Interviewer: The target is a bacteriocin immunity protein from a Companilactobacillus species, or possibly one domain of it: MNDNNQEINQLLDLLGQTYSDPQVQRNPSLKNLLQTVAADLEQSKDIELIINKYFKSLSLADSLSQSSTLNKLIVTLKNHSS

The starting binder is a nanobody of 125 residues: QVQLVESGGGSVQAGGSLRLSCAASGTTFSGRHMGWFRQAPGKEREGVAALKRNGVSTYYADSVKGRFTVSLDNAKNTVYLQMNSLKPEDTALYYCAALPFFNPERIDVSDAKYWGQGTQVTVSA

Predicted complex (target, then binder):
Amino acid sequence: MNDNNQEINQLLDLLGQTYSDPQVQRNPSLKNLLQTVAADLEQSKDIELIINKYFKSLSLADSLSQSSTLNKLIVTLKNHSS
Amino acid sequence: QVQLVESGGGSVQAGGSLRLSCAASGTTFSGRHMGWFRQAPGKEREGVAALKRNGVSTYYADSVKGRFTVSLDNAKNTVYLQMNSLKPEDTALYYCAALPFFNPERIDVSDAKYWGQGTQVTVSA
Repeated sequence: MNDNNQEINQLLDLLGQTYSDPQVQRNPSLKNLLQTVAADLEQSKDIELIINKYFKSLSLADSLSQSSTLNKLIVTLKNHSS
Repeated sequence: QVQLVESGGGSVQAGGSLRLSCAASGTTFSGRHMGWFRQAPGKEREGVAALKRNGVSTYYADSVKGRFTVSLDNAKNTVYLQMNSLKPEDTALYYCAALPFFNPERIDVSDAKYWGQGTQVTVSA
């Protein structure tokens, strides 16, 4: 079993859950950011690269939003990098 | 880089058929799902059809259900839109685009990324 592929799929699922959040859907900039992250993750297959590129932008969006799903995404990414 | 190229547009009389193609170049399709959109003169671009990368799950706008079929040829890395029973109101510039997330109930311009240049379809009465 390839743990990296499983971890990538789990992150893609979480990104999809975050994208579907009504608070996210009402925010065009956050929609676009999540689309970009997902597309880049699918292309690169490299979670550490995704964190390096996008964690600051996602964290800023989380601090400005009321989305618990975005917060869960941020916590998940933070724990991965530890 | 991902590049999407539409082809297969043209002029046809009402009741006719056309098949549009969308080929990816430079790599396999990024984002994994694909959508077809169209823009008629003076109107906003609208979603027409979408295909999940599994090649099975689809979405169609109500205006095209039963007349249009989307499909994938993995070997050619190409998505098709078969358009049957064409009507003058189908006249538009047709675009393909990548959909980073698939929604089986709707597609919206705001859900799309990486657009092709478009191919013109003209349906005369």

What is the site like?

Designer: It is mostly helical. The target offers nonpolar side chains such as Leu15, Leu34, Ala38 and Ala39, the aromatic Tyr19, polar Ser20, Gln25 and Gln35, and charged Asp13, Lys31 and Glu42. Numbering is sequential along each chain, rather than by an antibody scheme. Every structure and effect on binding here is computed, not measured.

Interviewer: Each variant is compared with the incumbent, the best design so far. Initially that is the starting nanobody, which has no reliable pose and so no contacts to assign. What happens to binding with D111W/A112Y/K113T, in its CDR3 loop?

Designer: It likely goes down. These substitutions remove two charges and add two large aromatic rings, but the binder still finds no settled position.

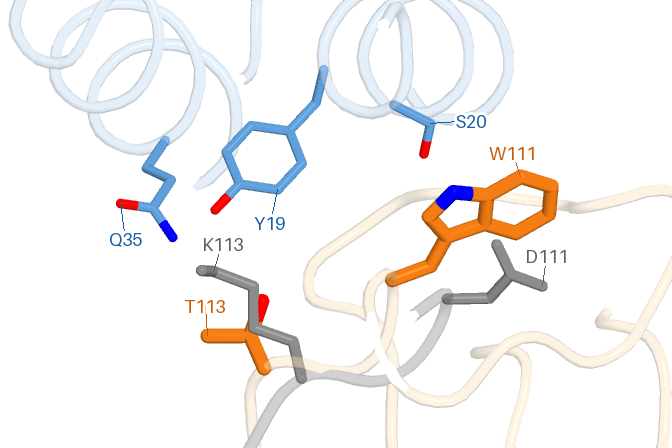
D111W and K113T near target Tyr19, Ser20 and Gln35, with the old binder laid onto the new pose, old side chains gray, new ones orange and target residues blue. Dashes in these pictures mark polar contacts in a single prediction; the text follows the consensus of the predictions, so the two can differ.

Interviewer: How does A112I/K113T, at two of the same positions, alter the interaction?

Designer: The interaction is predicted to be diminished. This variant keeps binder Asp111 and adds a branched hydrophobic side chain beside it, again without a dependable pose.

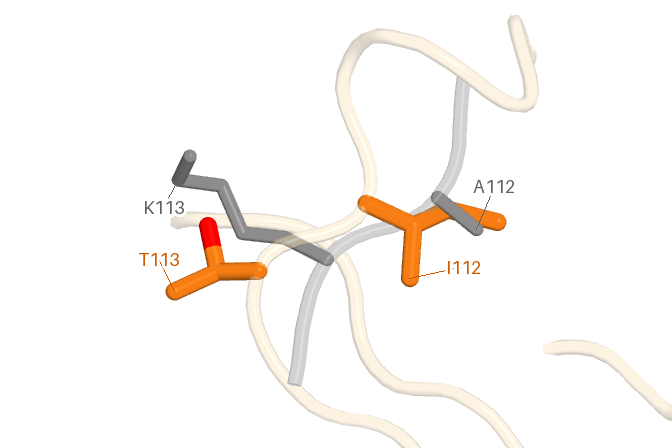
K113T and A112I, with the old binder laid onto the new pose and no target residue close enough to draw.

Interviewer: Would swapping the incumbent for T27S/D111G/K113T, which also reaches into CDR1, improve our hit?

Designer: No, a predicted setback. All three side chains get smaller, and glycine allows more backbone freedom, but the placement stays too uncertain to explain the loss.

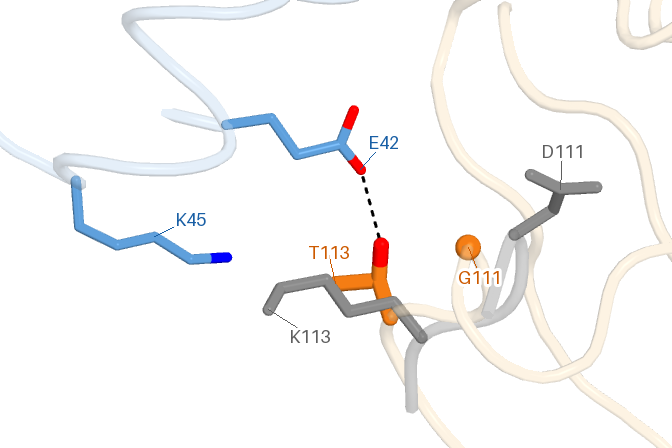
D111G and K113T near target Glu42 and Lys45, with the old binder laid onto the new pose.

Interviewer: Does S110T/A112K/K113R, back in CDR3, gain or lose affinity?

Designer: It loses affinity in the model. The loop gains positive charge, but no trustworthy arrangement emerges in which to look for partners.

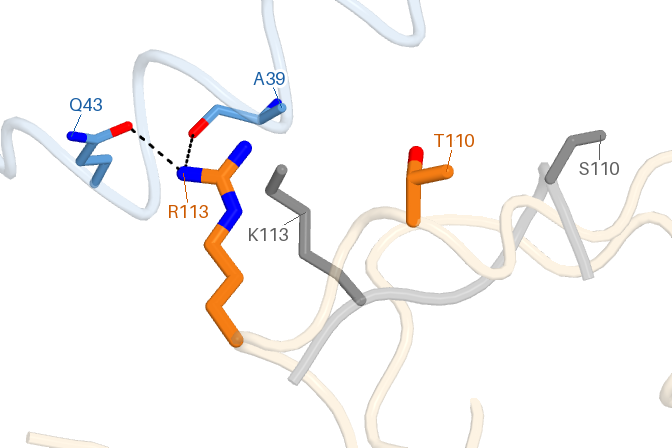
K113R and S110T near target Ala39 and Gln43, with the old binder laid onto the new pose.

Interviewer: F101L/F102L/D108R replaces two CDR3 rings, neither with known contacts, and reverses a charge. Is it predicted to bind more strongly?

Designer: No, it appears to bind more weakly. The pose remains unresolved, and no single substitution can be blamed.

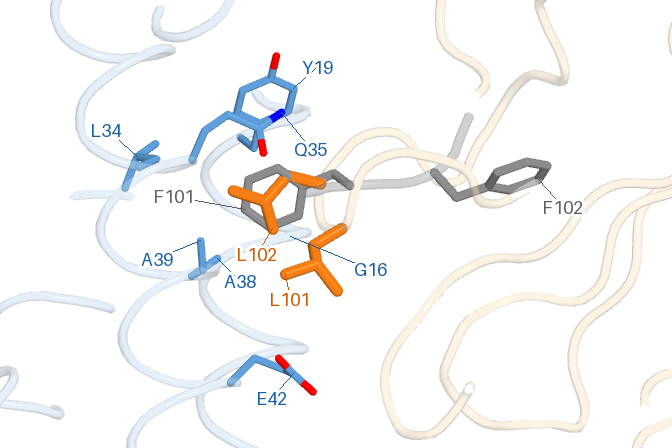
F101L and F102L with target residues including Tyr19, Leu34, Gln35 and Ala38.

Interviewer: What is the predicted consequence of F102S alone?

Designer: Decline. A small hydroxyl side chain replaces the ring, and the binder is still not convincingly placed.

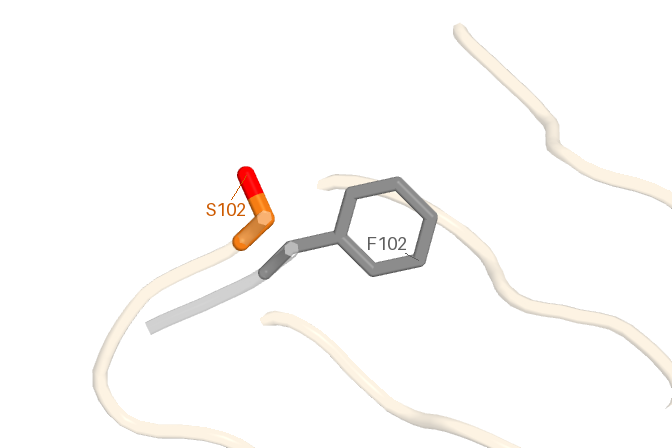
F102S, with no target residue near enough to be drawn.

Interviewer: What happens to binding with F101G/A112T/K113N, all in the same unplaced loop?

Designer: It likely drops. CDR3 gives up a large hydrophobic group and gains small polar ones, with no clear docking to interpret.

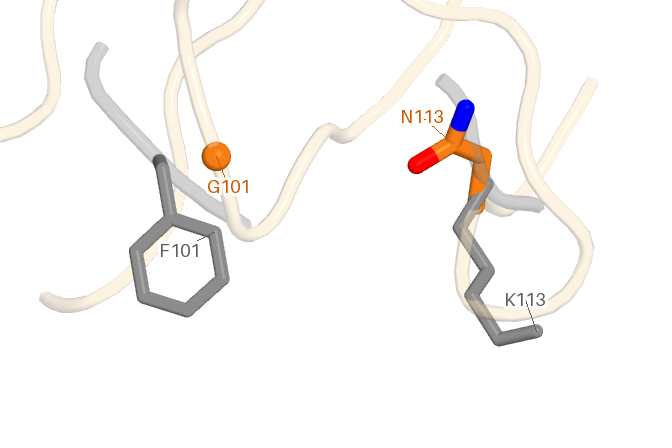
F101G and K113N, with the old binder laid onto the new pose and no target residue within drawing range.

Interviewer: How does F101I by itself alter the interaction?

Designer: The model has it diminished. Isoleucine keeps the position hydrophobic, yet that does not settle the pose. The starting nanobody remains the incumbent.

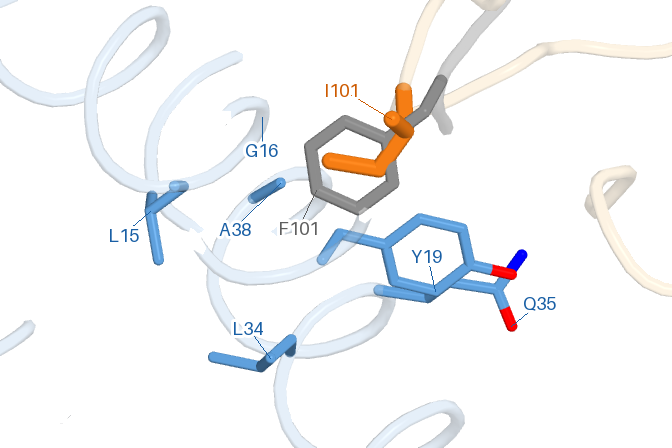
F101I with target Leu15, Gly16, Tyr19, Leu34, Gln35 and Ala38.

Interviewer: L99S/F101L/A112V changes three CDR3 residues with no assigned partners. Would it improve our hit?

Designer: Yes, a predicted improvement, and it becomes the incumbent. There is now a credible pose. Binder Leu101 nestles among target Leu15, Tyr19, Leu34, Gln35 and Ala38, and its backbone hydrogen-bonds to that Gln35, as does binder Ser99. Val112 makes no lasting contact.

Interviewer: Is the leucine responsible?

Designer: It plausibly suits that largely nonpolar patch, but F101L also appeared in a losing combination. The credit belongs to the three substitutions together.

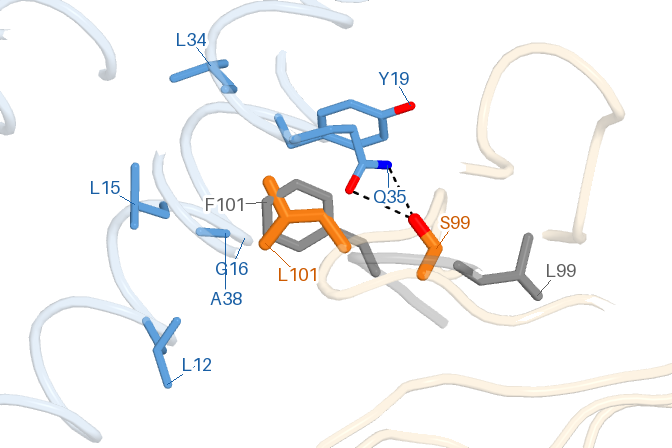
F101L and L99S with target residues including Leu15, Tyr19, Leu34, Gln35 and Ala38.

Interviewer: Binder Pro100 in CDR3 now rests against target Ala38 and Ala39. Does P100N gain or lose affinity?

Designer: It is predicted to lose affinity, and the pose becomes uncertain. Proline probably both covers those methyl groups and restrains the backbone beside Leu101. A polar, more flexible asparagine would do neither as well.

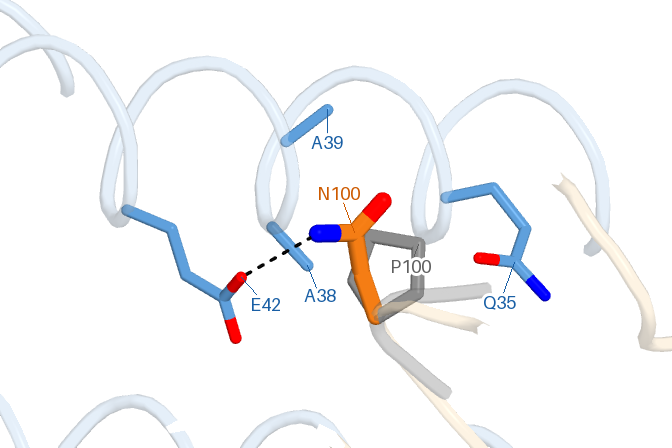
P100N with target Gln35, Ala38, Ala39 and Glu42.

Interviewer: In CDR3, Asn103 only grazes target Tyr19 and Gln25, while Lys113 hydrogen-bonds to target Thr36. Is N103V/K113R predicted to bind more strongly?

Designer: Yes, it appears to, and both substitutions are carried forward. Val103 packs against target Tyr19 and Gln25, and Arg113 lies against target Gln35 in place of the lysine's hydrogen bond. Elsewhere, binder Arg32 loses its packing on target Glu42. Better nonpolar coverage of the tyrosine may outweigh these losses, though neither substitution is tested alone.

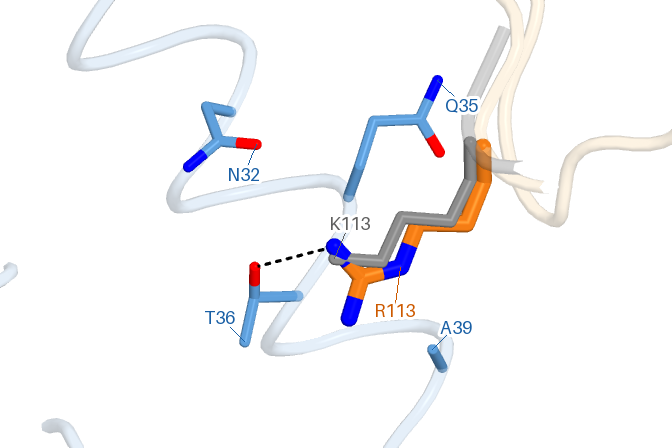
K113R with target Asn32, Gln35, Thr36 and Ala39.

Interviewer: Binder Leu101 sits in the patch around target Leu15 and Leu34, and binder Tyr114, also in CDR3, brushes target Ala39 and Gln43. What is predicted for L101T/Y114V?

Designer: Decline. It is a large one, with no reliable pose left. Threonine is shorter and more polar than leucine and may fill the patch poorly, but losing the tyrosine could contribute.

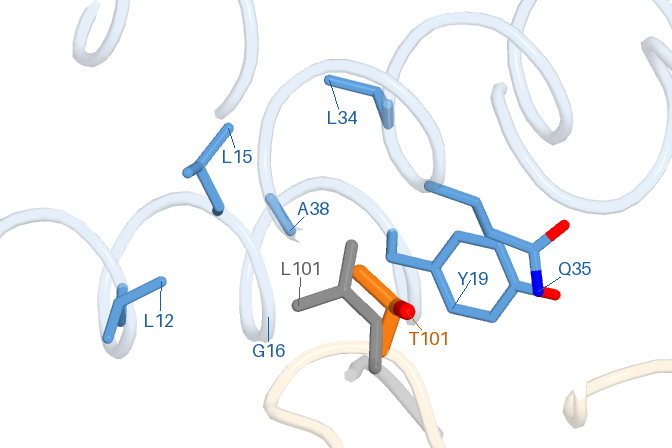
L101T with target residues including Leu15, Tyr19, Leu34 and Ala38.

Interviewer: L101G/S110T alters that same leucine along with Ser110, which hydrogen-bonds from CDR3 to target Lys31. What happens to binding?

Designer: It likely falls sharply, and the docking is no longer dependable. Threonine keeps a hydroxyl, whereas glycine removes the whole side chain, so I suspect the vacated patch more, without being able to separate the two.

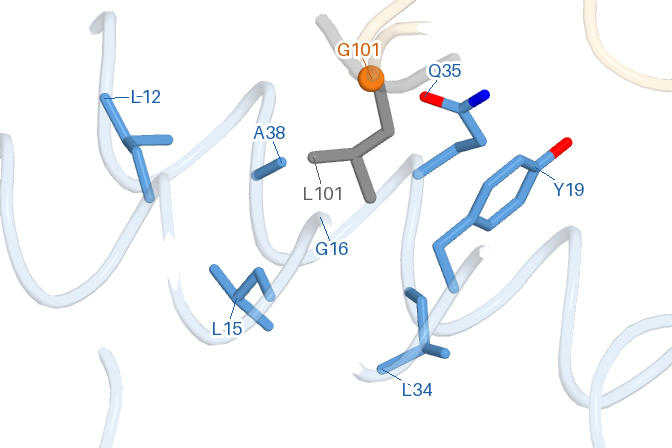
L101G laid onto the earlier design's pose, with target residues including Leu15, Tyr19, Leu34 and Ala38.

Interviewer: How does L101Q alone, at the same packed position, alter the interaction?

Designer: The predicted interaction is greatly diminished, and the binder loses its defined position. This variant isolates residue 101. Glutamine is roughly leucine's size, but it would put a polar amide among nonpolar groups, which suggests that bulk alone is insufficient.

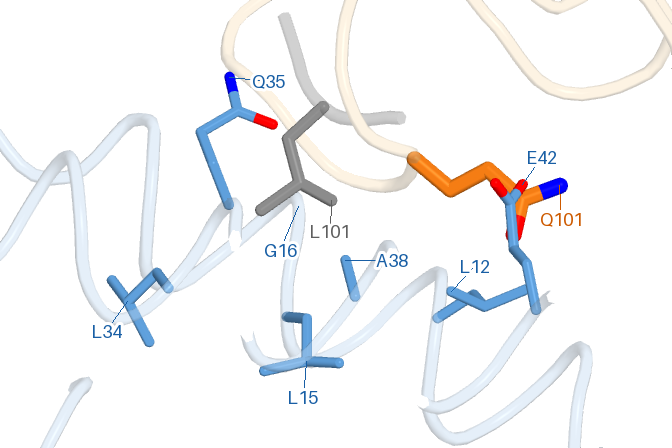
L101Q with target residues including Leu15, Leu34, Gln35 and Ala38.

Interviewer: Next door, binder Phe102 makes only glancing contact with target Tyr19 and Ser20. Would F102S improve on the present incumbent?

Designer: Yes, an improvement in the model, and it is kept. The backbone of Ser102 hydrogen-bonds to target Ser20. Since the hydroxyl is not the partner, shedding an underused ring may simply let the main chain approach. The same substitution hurt the starting nanobody, so its value seems to depend on the rest of the loop.

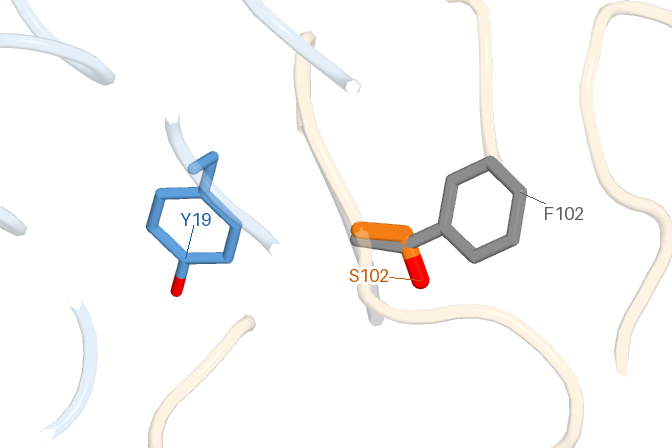
F102S beside target Tyr19.

Interviewer: In this incumbent, CDR1's Arg32 forms a salt bridge with target Asp13. Binder Ser102 bonds to target Ser20, which binder Pro104 just skims. Does R32I/S102G/P104R gain or lose affinity?

Designer: It loses a great deal of predicted affinity. Ile32 packs on target Glu42 but cannot replace the salt bridge. Gly102 makes only faint contact with target Tyr19 and Ser20, and Arg104 with Ser20. Binder Arg106 also loses its hydrogen bond to target Gln25, though it escapes the like charge of target Lys31. Exchanging proline and adding glycine may loosen CDR3, compounding the lost charge pair.

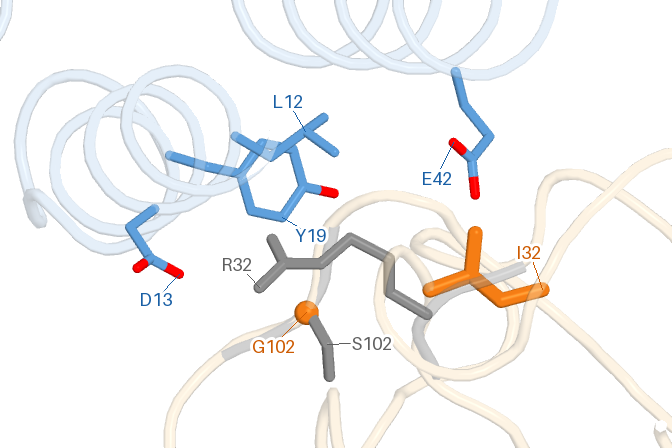
R32I and S102G with target Leu12, Asp13, Tyr19 and Glu42.

Interviewer: CDR1's Phe29 leans on target Glu42, and Leu101 occupies its patch. Binder Asp111 packs against and hydrogen-bonds to target Tyr19, while its backbone bonds to target Gln35. Is F29R/L101I/D111Q predicted to bind more strongly?

Designer: No, it appears to bind far more weakly, with no convincing pose. Isoleucine branches closer to the backbone than leucine and may fit badly, and glutamine may misplace the bond to the tyrosine. With three contacting residues changed, the blame cannot be divided.

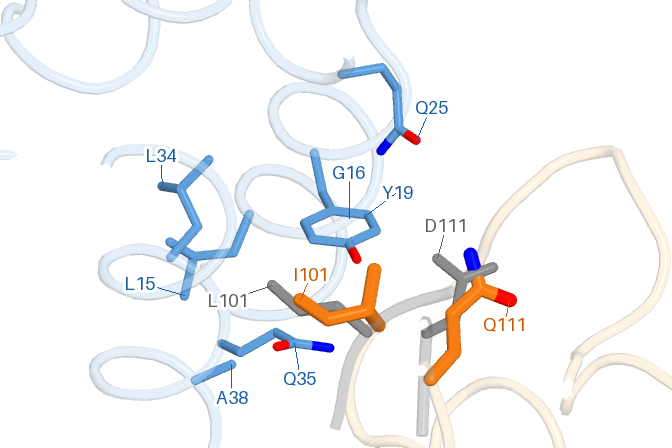
L101I and D111Q with target residues including Leu15, Tyr19, Gln25, Leu34 and Gln35.

Interviewer: R32G/L101K/R113Y changes the binder's partner for target Asp13, the packed leucine, and the arginine that now rests on target Ala39. What is the predicted consequence?

Designer: Decline. It is steep, and the pose is again unresolved. Glycine cannot make the salt bridge, and lysine would bring a charge into nonpolar surroundings. Either could be costly, and the tyrosine's part is unknown.

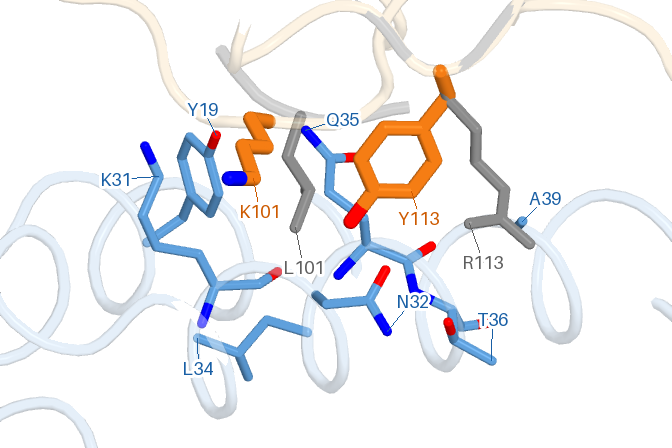
L101K and R113Y laid onto the earlier design's pose, with target residues including Tyr19, Leu34, Gln35 and Ala39.

Interviewer: Which design comes out best overall?

Designer: The one carrying L99S/F101L/F102S/N103V/A112V/K113R, all in CDR3. It is predicted to bind far better than the start, with moderate confidence in its interface. Its sequence is: QVQLVESGGGSVQAGGSLRLSCAASGTTFSGRHMGWFRQAPGKEREGVAALKRNGVSTYYADSVKGRFTVSLDNAKNTVYLQMNSLKPEDTALYYCAASPLSVPERIDVSDVRYWGQGTQVTVSA

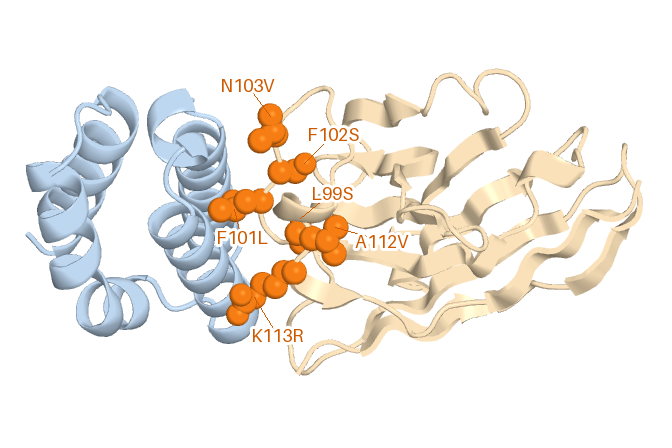
The whole final complex, with the target pale blue, the binder pale orange and side chains that differ from the start as orange spheres.

Interviewer: What does this target want from a binder?

Designer: The predictions favor leucine at binder position 101, against target Leu15, Tyr19, Leu34 and Ala38, with its backbone bonded to target Gln35. Around it they favor Pro100 over the target's Ala38 and Ala39, a small Ser102 whose backbone reaches target Ser20, and nonpolar Val103 on target Tyr19 and Gln25.

The remaining contacts are less directly tested. Binder Asp111 bonds to target Tyr19 and Gln35, Ser110 to target Lys31, and Arg106 to target Gln25, while Arg113 packs on target Ala39. Binder Arg32 and CDR2's Arg53 supply positive charge for target Asp13, and CDR1's Thr28 and Phe29 meet target Gln43 and Glu42, respectively.

The predictions argue against polar residues at binder positions 100 and 101, most clearly asparagine and glutamine, respectively. Combinations that shrink, charge or reshape Leu101, or remove Arg32, also fare badly. Above all, they favor keeping a well-fitted nonpolar center with hydrogen bonds and charge pairs around it.